# Mutating a minibinder against a Brassica carinata protein

The target is the No apical meristem-associated C-terminal domain-containing protein of Brassica carinata, or possibly one domain of it: MRQVKMSATSKDFHKLGKDSAAKKYRGILAKVKAQNEDVEKNHQAELQKYSISDQMELLDVMEQKGVSNFNIKEEKERLKEDLHLAEEKWSAIEVLHVDWYKLGESWMAKP

The starting binder has 71 residues: SSSSPLSAAQIAALERLVENADMFRGMKEFVAEKPAEGGGVVELTEEEMRAVRELFEQAREARRILIEEQQ

In silico complex, binder last:
């Protein structure tokens, strides 16, 4: 895996993220495009949880850095509502287990 | 599928989430390396705040499209 080291200066968010995220999300997208019905539903649920987790992690970094001009608390509340809605929609799929990915938990064991 | 295959809007929403993941990762690294004002708080510029807010909204909209299967 190639890392792009950056100075703190002009970051191109698109360029910076290209090398690091592409494998995880593109692999999931390719499986969705294969259109295996049960696998597709599981991978859609995974993408929902990953998207919300990514946003929570950004808010955590902003909070740890002391970012003062962004309403972090309000946005976290909105994401919790989004997560609750997604879990209600996909609860049968969640029983098939992706809990090891819940919101940045360090538990990464996979059976 | 038991209901229906993915619509073009749902596929576009999935692709949007993939693009957004790259941008969220870049934003996280950008914020983590942003220097603090004299050891105090960090303030985002107006453009940075707008970019963050827009990205959150784009991701939220894409997730809603995936939840709503019907036209």
């Amino acid at each position: 895996m190639r890392q792009v080291k950056m100075s703190a200066t002009s970051k191109d968010f698109h360029k910076l993220g290209k090398d690091s995220a592409a494998k995880k999300y593109r692999g999931i997208l390719a499986k969705v495009k294969a259109q295996n019905e049960d696998v597709e539903k599981n991978h859609q649920a995974e993408l929902q949880k990953y998207s919300i987790s990514d946003q929570m992690e950004l808010l955590d970094v902003m909070e740890q850095k002391g970012v003062s001009n962004f309403n972090i608390k309000e946005e976290k509340e909105r994401l919790k509502e989004d997560l609750h809605l997604a879990e209600e929609k996909w609860s049968a799929i969640e029983v098939l287990h992706v809990d090891w990915y819940k919101l940045g938990e360090s538990w990464m064991a996979k059976p | 599928s038991s209901s229906s295959p993915l619509s073009a809007a749902q596929i576009a929403a999935l692709e949007r989430l993939v693009e957004n993941a790259d941008m969220f990762r870049g934003m996280k690294e950008f914020v983590a390396e942003k220097p603090a004002e004299g050891g105090g708080v960090v303030e985002l510029t107006e453009e940075e705040m707008r970019a963050v807010r827009e990205l959150f909204e784009q991701a939220r909209e894409a997730r809603r499209i995936l939840i709503e299967e019907q036209q």

The site is mostly helical. Target L58, L59, V61 and M62 offer a hydrophobic patch, with acidic D54, E57, E75 and D82 around it and a loop running from G66 to F70. The binder meets it with two helices and the loop between them.

All structures and binding outcomes here come from computation, and none has been measured. Each trial mutates the parent sequence, meaning the best binder so far.

## Trial 1

Q: Might the R25H+L44A variant be expected to bind the target more poorly?

A: Yes, poorer binding is expected. In the binder's first helix, R25 hydrogen-bonds to target S20, whereas histidine rests against target G17 and A21. In the connecting loop, alanine keeps L44's backbone hydrogen bond to target N69 but loses its packing on target V67. Either loss could matter, and the parent sequence stays.

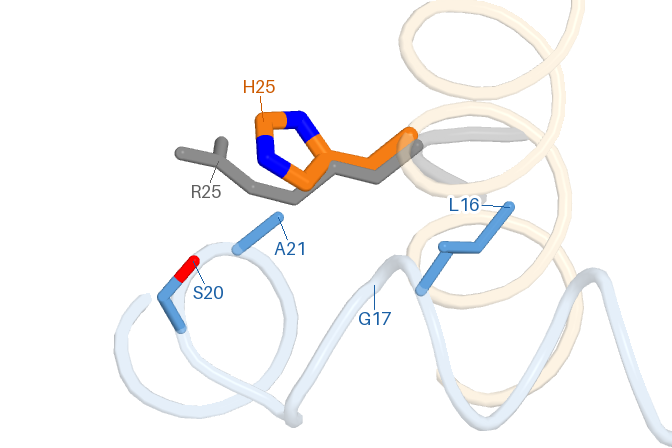
R25H near target G17, S20 and A21, with the old side chain gray, the new one orange and target residues blue. Only one of the repeated predictions is pictured each time, with dashes for its possible hydrogen bonds; a bond that most other predictions lack is treated as absent in the text.

## Trial 2

Q: Is predicted binding to the target diminished in the E43V+I67R variant?

A: No, it is enhanced. Loop residue E43 touches target N69, while valine finds no steady partner. In the second helix, I67 packs against target Q48, L85 and K89. Arginine keeps the L85 contact, makes a backbone hydrogen bond with target K89 and forms a salt bridge with target D82. That charge pairing may help, though neither mutation is tried alone. Both carry forward.

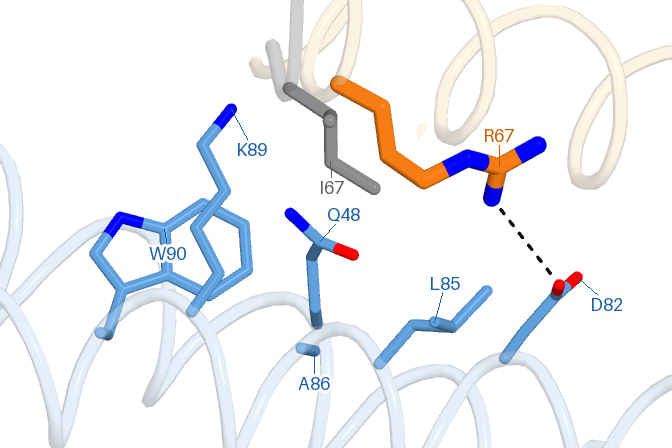
I67R beside target D82, L85 and K89.

## Trial 3

Q: Is the L14T+K28H variant worth pursuing for binding?

A: No, it is predicted to bind far worse, with no reliable placement on the target. In the parent's first helix, L14 touches target L29, V32, Q44 and L47, and K28 lies along target L58 and V61 while pairing with target E57. Threonine offers less hydrophobic surface, and histidine lacks lysine's reach and dependable charge. Both are dropped.

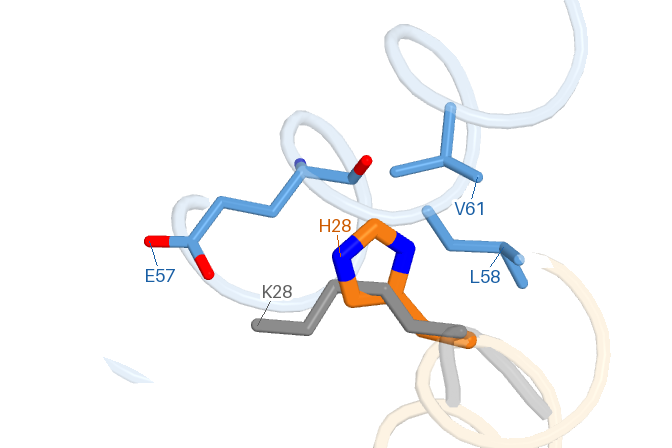
K28H laid onto the parent's pose, near target E57, L58 and V61.

## Trial 4

Q: How does the A21R+V41G variant fare against the target compared with the parent sequence?

A: It is predicted to fare better. Binder A21, in the first helix, touches target Y25; arginine instead packs against target Y50 and forms a salt bridge with target D54. In the loop, glycine only grazes target G66, where valine sat. The binder also shifts, bringing its L17 and V18 onto target L47, so the new charge pair may be just part of the gain. Both mutations carry forward.

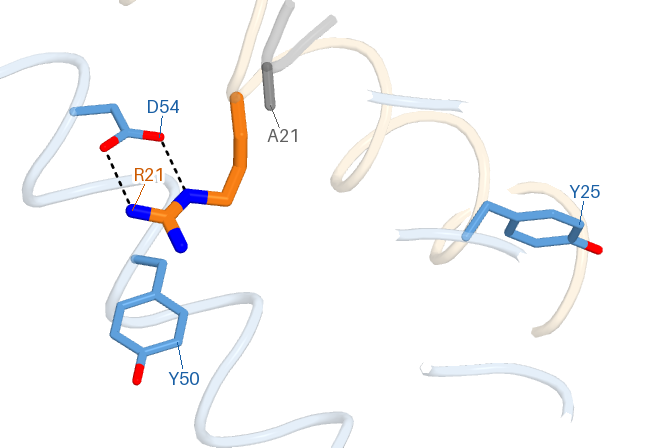
A21R with target Y25, Y50 and D54.

## Trial 5

Q: Is this binder improved by R25S+R53L?

A: It appears not; predicted binding worsens greatly. Position 25 has no stable contact here as either residue. In the second helix, R53 lies against target F70, which leucine fails to hold. The pose moves, and binder V52 loses target F70 too, suggesting that the hold on this loop matters. The parent sequence stays.

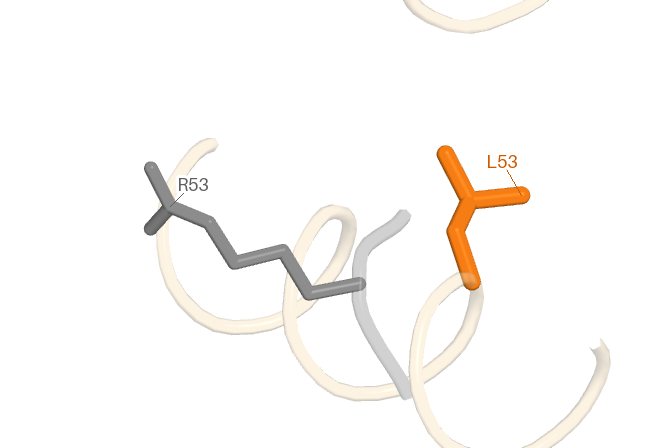
R53L with the old binder laid onto the new pose, and no target residue close enough to draw.

## Trial 6

Q: Does the R21K+M23Y variant weaken or strengthen the association with the target?

A: It is predicted to weaken it. Lysine keeps the positive charge but only brushes target Y50 and D54, perhaps because it lacks arginine's longer reach and broad guanidinium group. Position 23, also in the first helix, makes no lasting contact before or after. Neither mutation is kept.

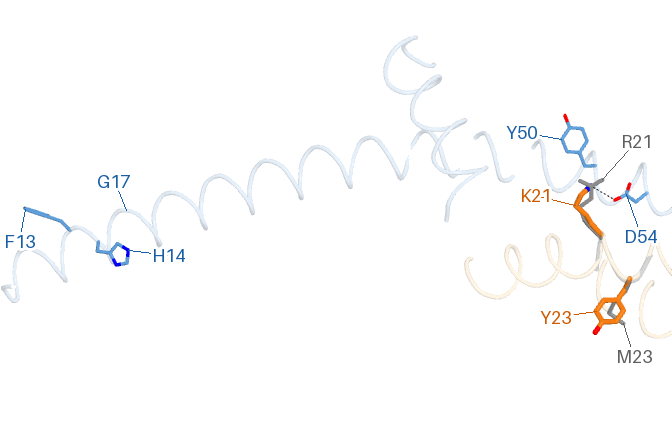
R21K+M23Y with target F13, H14, Y50 and D54.

## Trial 7

Q: Might the D22K+F56M variant be expected to bind more poorly?

A: No, computed binding is similar. Position 22 stays clear of the target with either charge. In the second helix, F56 packs against target Q55, L58, L59, F70 and E75. Methionine retains only target Q55 and L59, yet a flexible hydrophobic chain seems sufficient in this pairing. The parent sequence is retained.

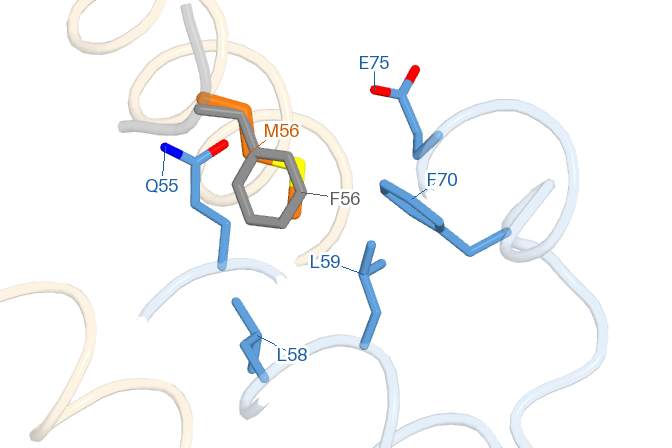
F56M among target Q55, L58, L59, F70 and E75.

## Trial 8

Q: Is predicted binding diminished in the L6K+R21L+M23F variant?

A: Yes, it is diminished. Near the binder's N-terminus, lysine loosens the contact L6 has with target E40 and Q44. Leucine at 21 touches target Y25, Y50, S51 and D54 but cannot form a salt bridge. Phenylalanine at 23 newly reaches target S10, F13 and H14, which apparently does not offset the losses. All three are dropped.

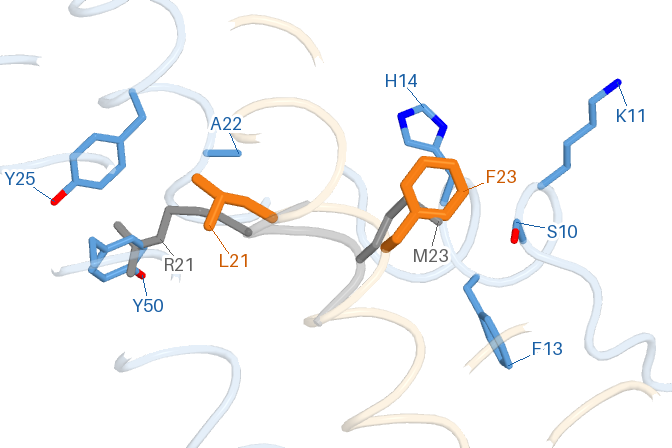
R21L+M23F with target S10, F13, H14, Y25 and Y50.

## Trial 9

Q: Is the E19M+F30M+A32Y variant worth pursuing for binding?

A: No, binding is computed to be much worse, and no dependable complex emerges. All three positions lie in the first helix. Binder E19 and F30 have no steady target partner, while A32 makes a backbone hydrogen bond with target K65. A bulky ring might crowd that spot, but the contacts do not settle the cause. The parent sequence stays.

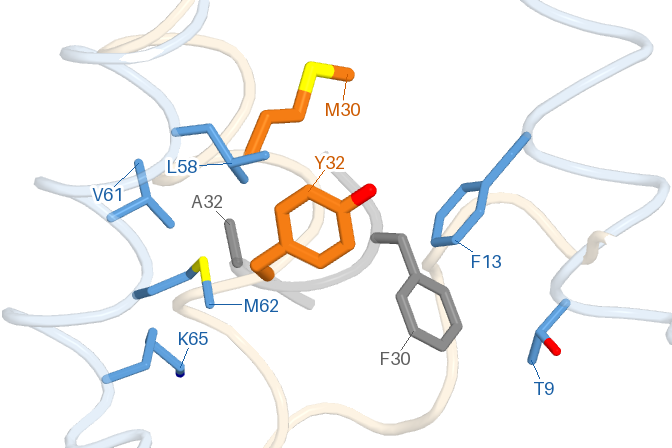
F30M+A32Y laid onto the parent's pose, near target F13, V61, M62 and K65.

## Trial 10

Q: How does the K28I+M49V variant fare compared with the parent sequence?

A: It fares far worse in the prediction, with no trustworthy pose. Isoleucine is hydrophobic but cannot replace K28's salt bridge to target E57. In the second helix, M49 reaches target N69 and F70, where the shorter valine may fall short. Neither mutation is kept.

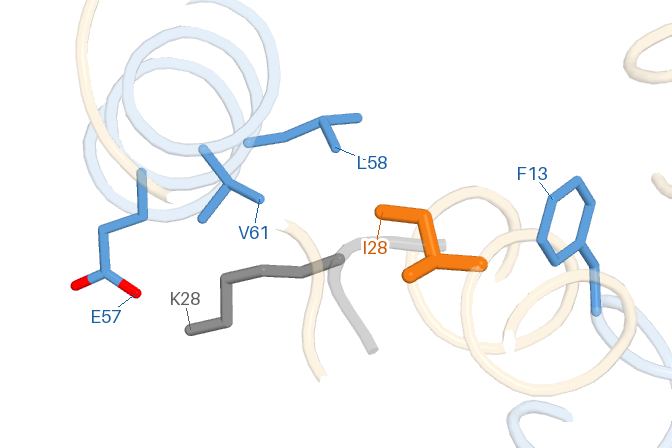
K28I laid onto the parent's pose, near target E57, L58 and V61.

## Trial 11

Q: Is this binder improved by E29D+E57Y?

A: It appears not; predicted binding hardly changes. Position 29 remains out of contact. In the second helix, binder E57 pairs with target R78 but also sits near the like-charged target E75. Tyrosine engages neither, so the lost attraction and repulsion may cancel. The parent sequence stands.

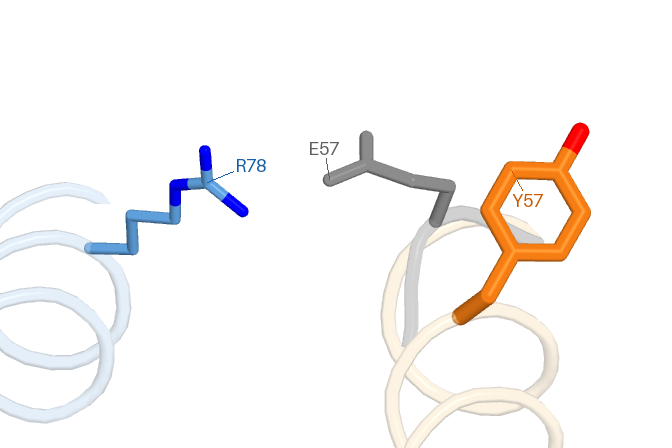
E57Y near target R78.

## Trial 12

Q: Does the R21K+F30G variant weaken or strengthen the association with the target?

A: It is predicted to weaken it greatly. Lysine touches target Y50 but again loses the salt bridge to target D54. Position 30 has no stable target contact either way, though glycine may destabilize the first helix, which could explain a larger drop than with R21K+M23Y. Both are dropped.

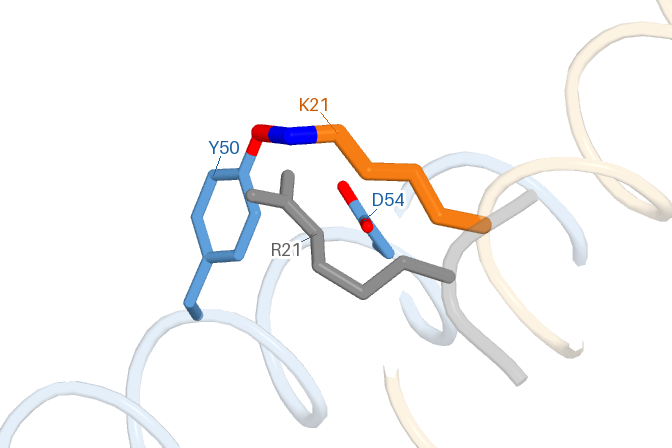
R21K beside target Y50 and D54.

## Trial 13

Q: Might the L14M+E29R+A32R variant be expected to bind more poorly?

A: No, it is expected to bind better. Methionine at 14 keeps leucine's contacts with target Q44 and L47 and adds target H43. Arginine at 32 preserves the backbone hydrogen bond with target K65 and also lies against target V61, a contact binder K28 gives up. Position 29 still has no partner. Longer, flexible chains may suit these spots, but no single mutation can be credited. All three carry forward.

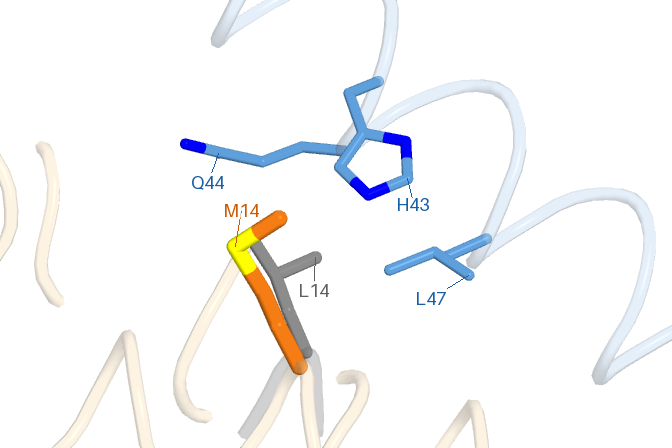
L14M against target H43, Q44 and L47.

## Trial 14

Q: Is predicted binding diminished in the L6F+K34D+F56I variant?

A: Yes, severely, and the binder cannot be placed reliably. In the parent, L6 rests on target E40, loop residue K34 grazes target K65, and F56 covers the patch around target L58 and L59. Since methionine seems tolerated at 56, isoleucine's branched shape may be the problem, though the other mutations could contribute. None is kept.

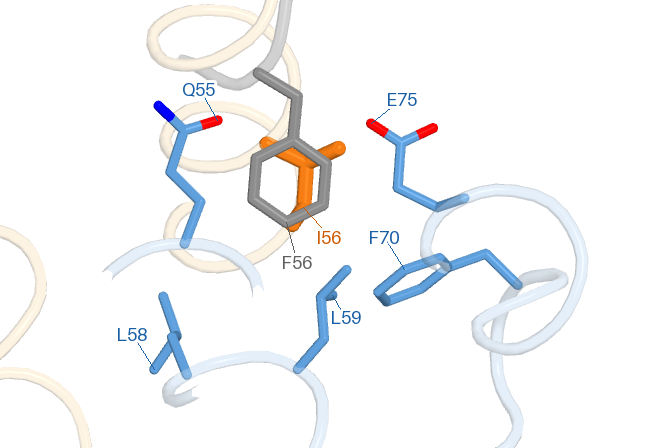
F56I with target Q55, L58, L59 and F70.

## Trial 15

Q: Is the K28E+R32M+R53K variant worth pursuing for binding?

A: No, it is modelled to bind far worse, without a credible pose. Glutamate at 28 would face target E57 with a like charge, replacing a salt bridge with repulsion. The other mutations alter the arginines lying against target V61 and F70, so the blame may be shared. The parent sequence stays.

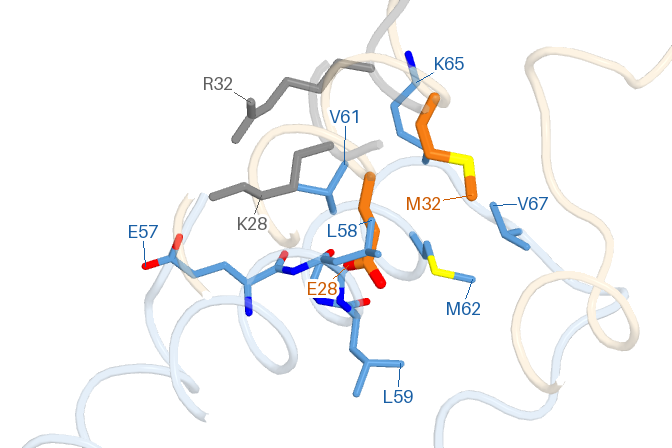
K28E+R32M laid onto the parent's pose, near target E57, L58, V61 and K65.

## Trial 16

Q: How does the R21I+E57Y+Q71L variant fare compared with the parent sequence?

A: It is predicted to fare far worse, and its placement is uncertain. Binder E57 has no steady contact in this parent, and terminal Q71 only skims target K89. E57Y is also part of a neutral pair in trial 11, so the likeliest cause is losing R21's hold on target Y50 and D54. All three are dropped.

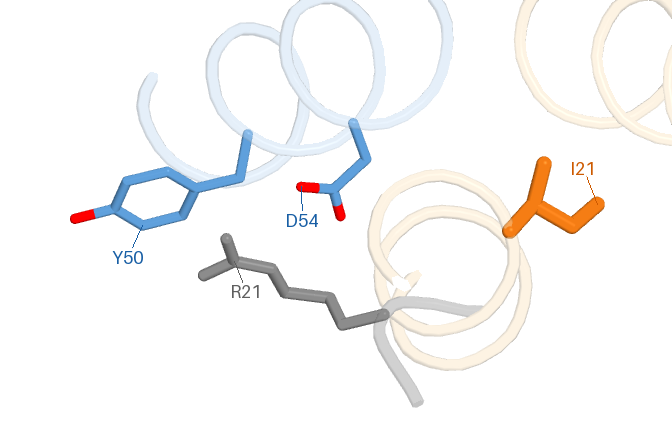
R21I laid onto the parent's pose, beside target Y50 and D54.

## Trial 17

Q: Is this binder improved by F56D+A59I?

A: It appears not; predicted binding worsens sharply, leaving no convincing complex. Aspartate would put a negative charge against target L58, L59 and F70, close to acidic target E75. One helical turn along, binder A59 lightly touches target S51 and Q55, where isoleucine may not fit. The parent sequence stays.

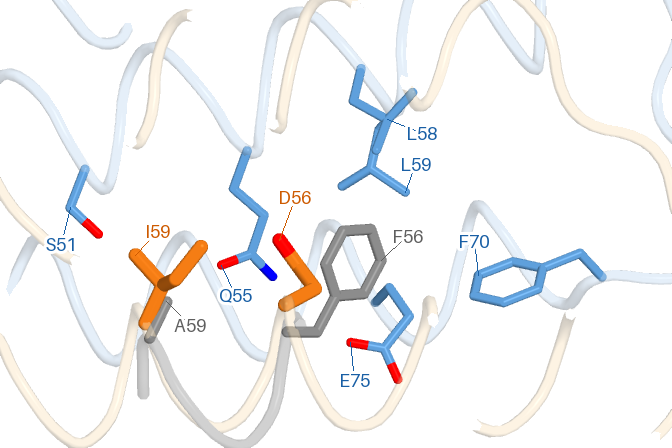
F56D+A59I laid onto the parent's pose, near target S51, Q55, L58, L59 and E75.

## Trial 18

Q: Does the K34R+F56Y variant weaken or strengthen the association with the target?

A: It is predicted to weaken it. Arginine at 34 turns a faint contact with target K65 into a backbone hydrogen bond. Tyrosine at 56 hydrogen-bonds to the backbone of target Q55 but loses target F70, and binder V52 loses target M62. A hydroxyl may disturb this hydrophobic packing more than the new bonds repay. Neither mutation is kept.

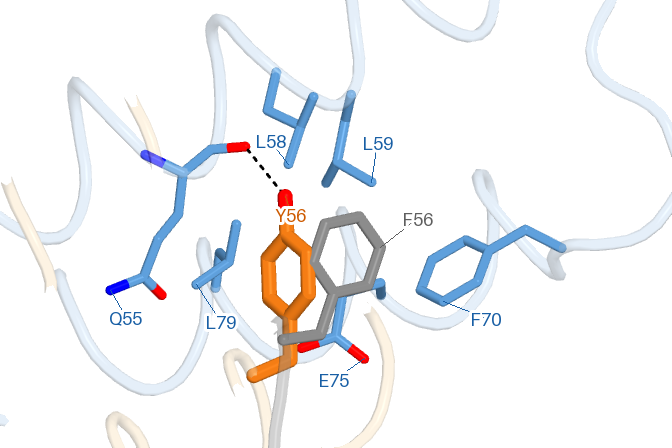
F56Y among target Q55, L58, L59, F70 and E75.

## What this target wants from a binder

The best design comes from trial 13, carries L14M+A21R+E29R+A32R+V41G+E43V+I67R, and is predicted to bind far better than the start: SSSSPLSAAQIAAMERLVENRDMFRGMKRFVREKPAEGGGGVVLTEEEMRAVRELFEQAREARRILREEQQ

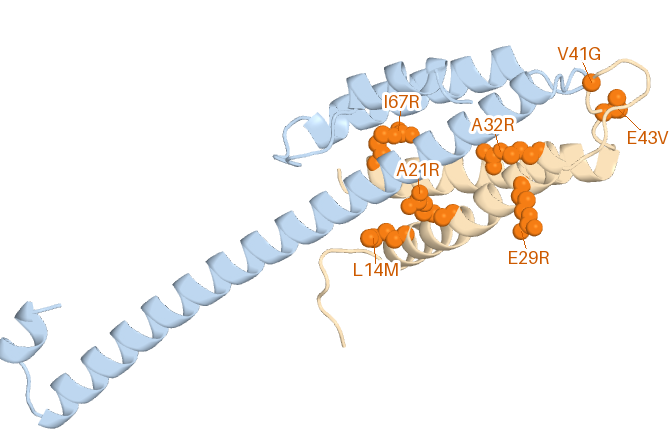
The final complex, with the target pale blue, the binder pale orange and side chains that differ from the start as orange spheres.

The predictions favor a hydrophobic center. Binder F24, M27, V31, V52 and F56 cover target L58, L59, V61, M62 and F70, while binder M14, L17 and V18 gather on target L47. Position 56 suits phenylalanine or possibly methionine; variants with isoleucine, aspartate or tyrosine there do worse.

Around that center, the predictions favor long, positive side chains facing the target's acids: binder R21 with target D54, binder K28 with target E57, and binder R60 and R63 with target D82. Every variant replacing R21 or K28 loses predicted binding, even with lysine at 21. Binder R32, R53 and R67 also pack against target V61, F70 and L85, respectively, and binder V42 and L44 hold the target's loop.

The predictions argue against removing those salt bridges, shortening the side chains at 14, 44 or 49, and placing glycine at 30 or tyrosine at 32. Because every trial combines mutations, these preferences for individual positions remain inferences.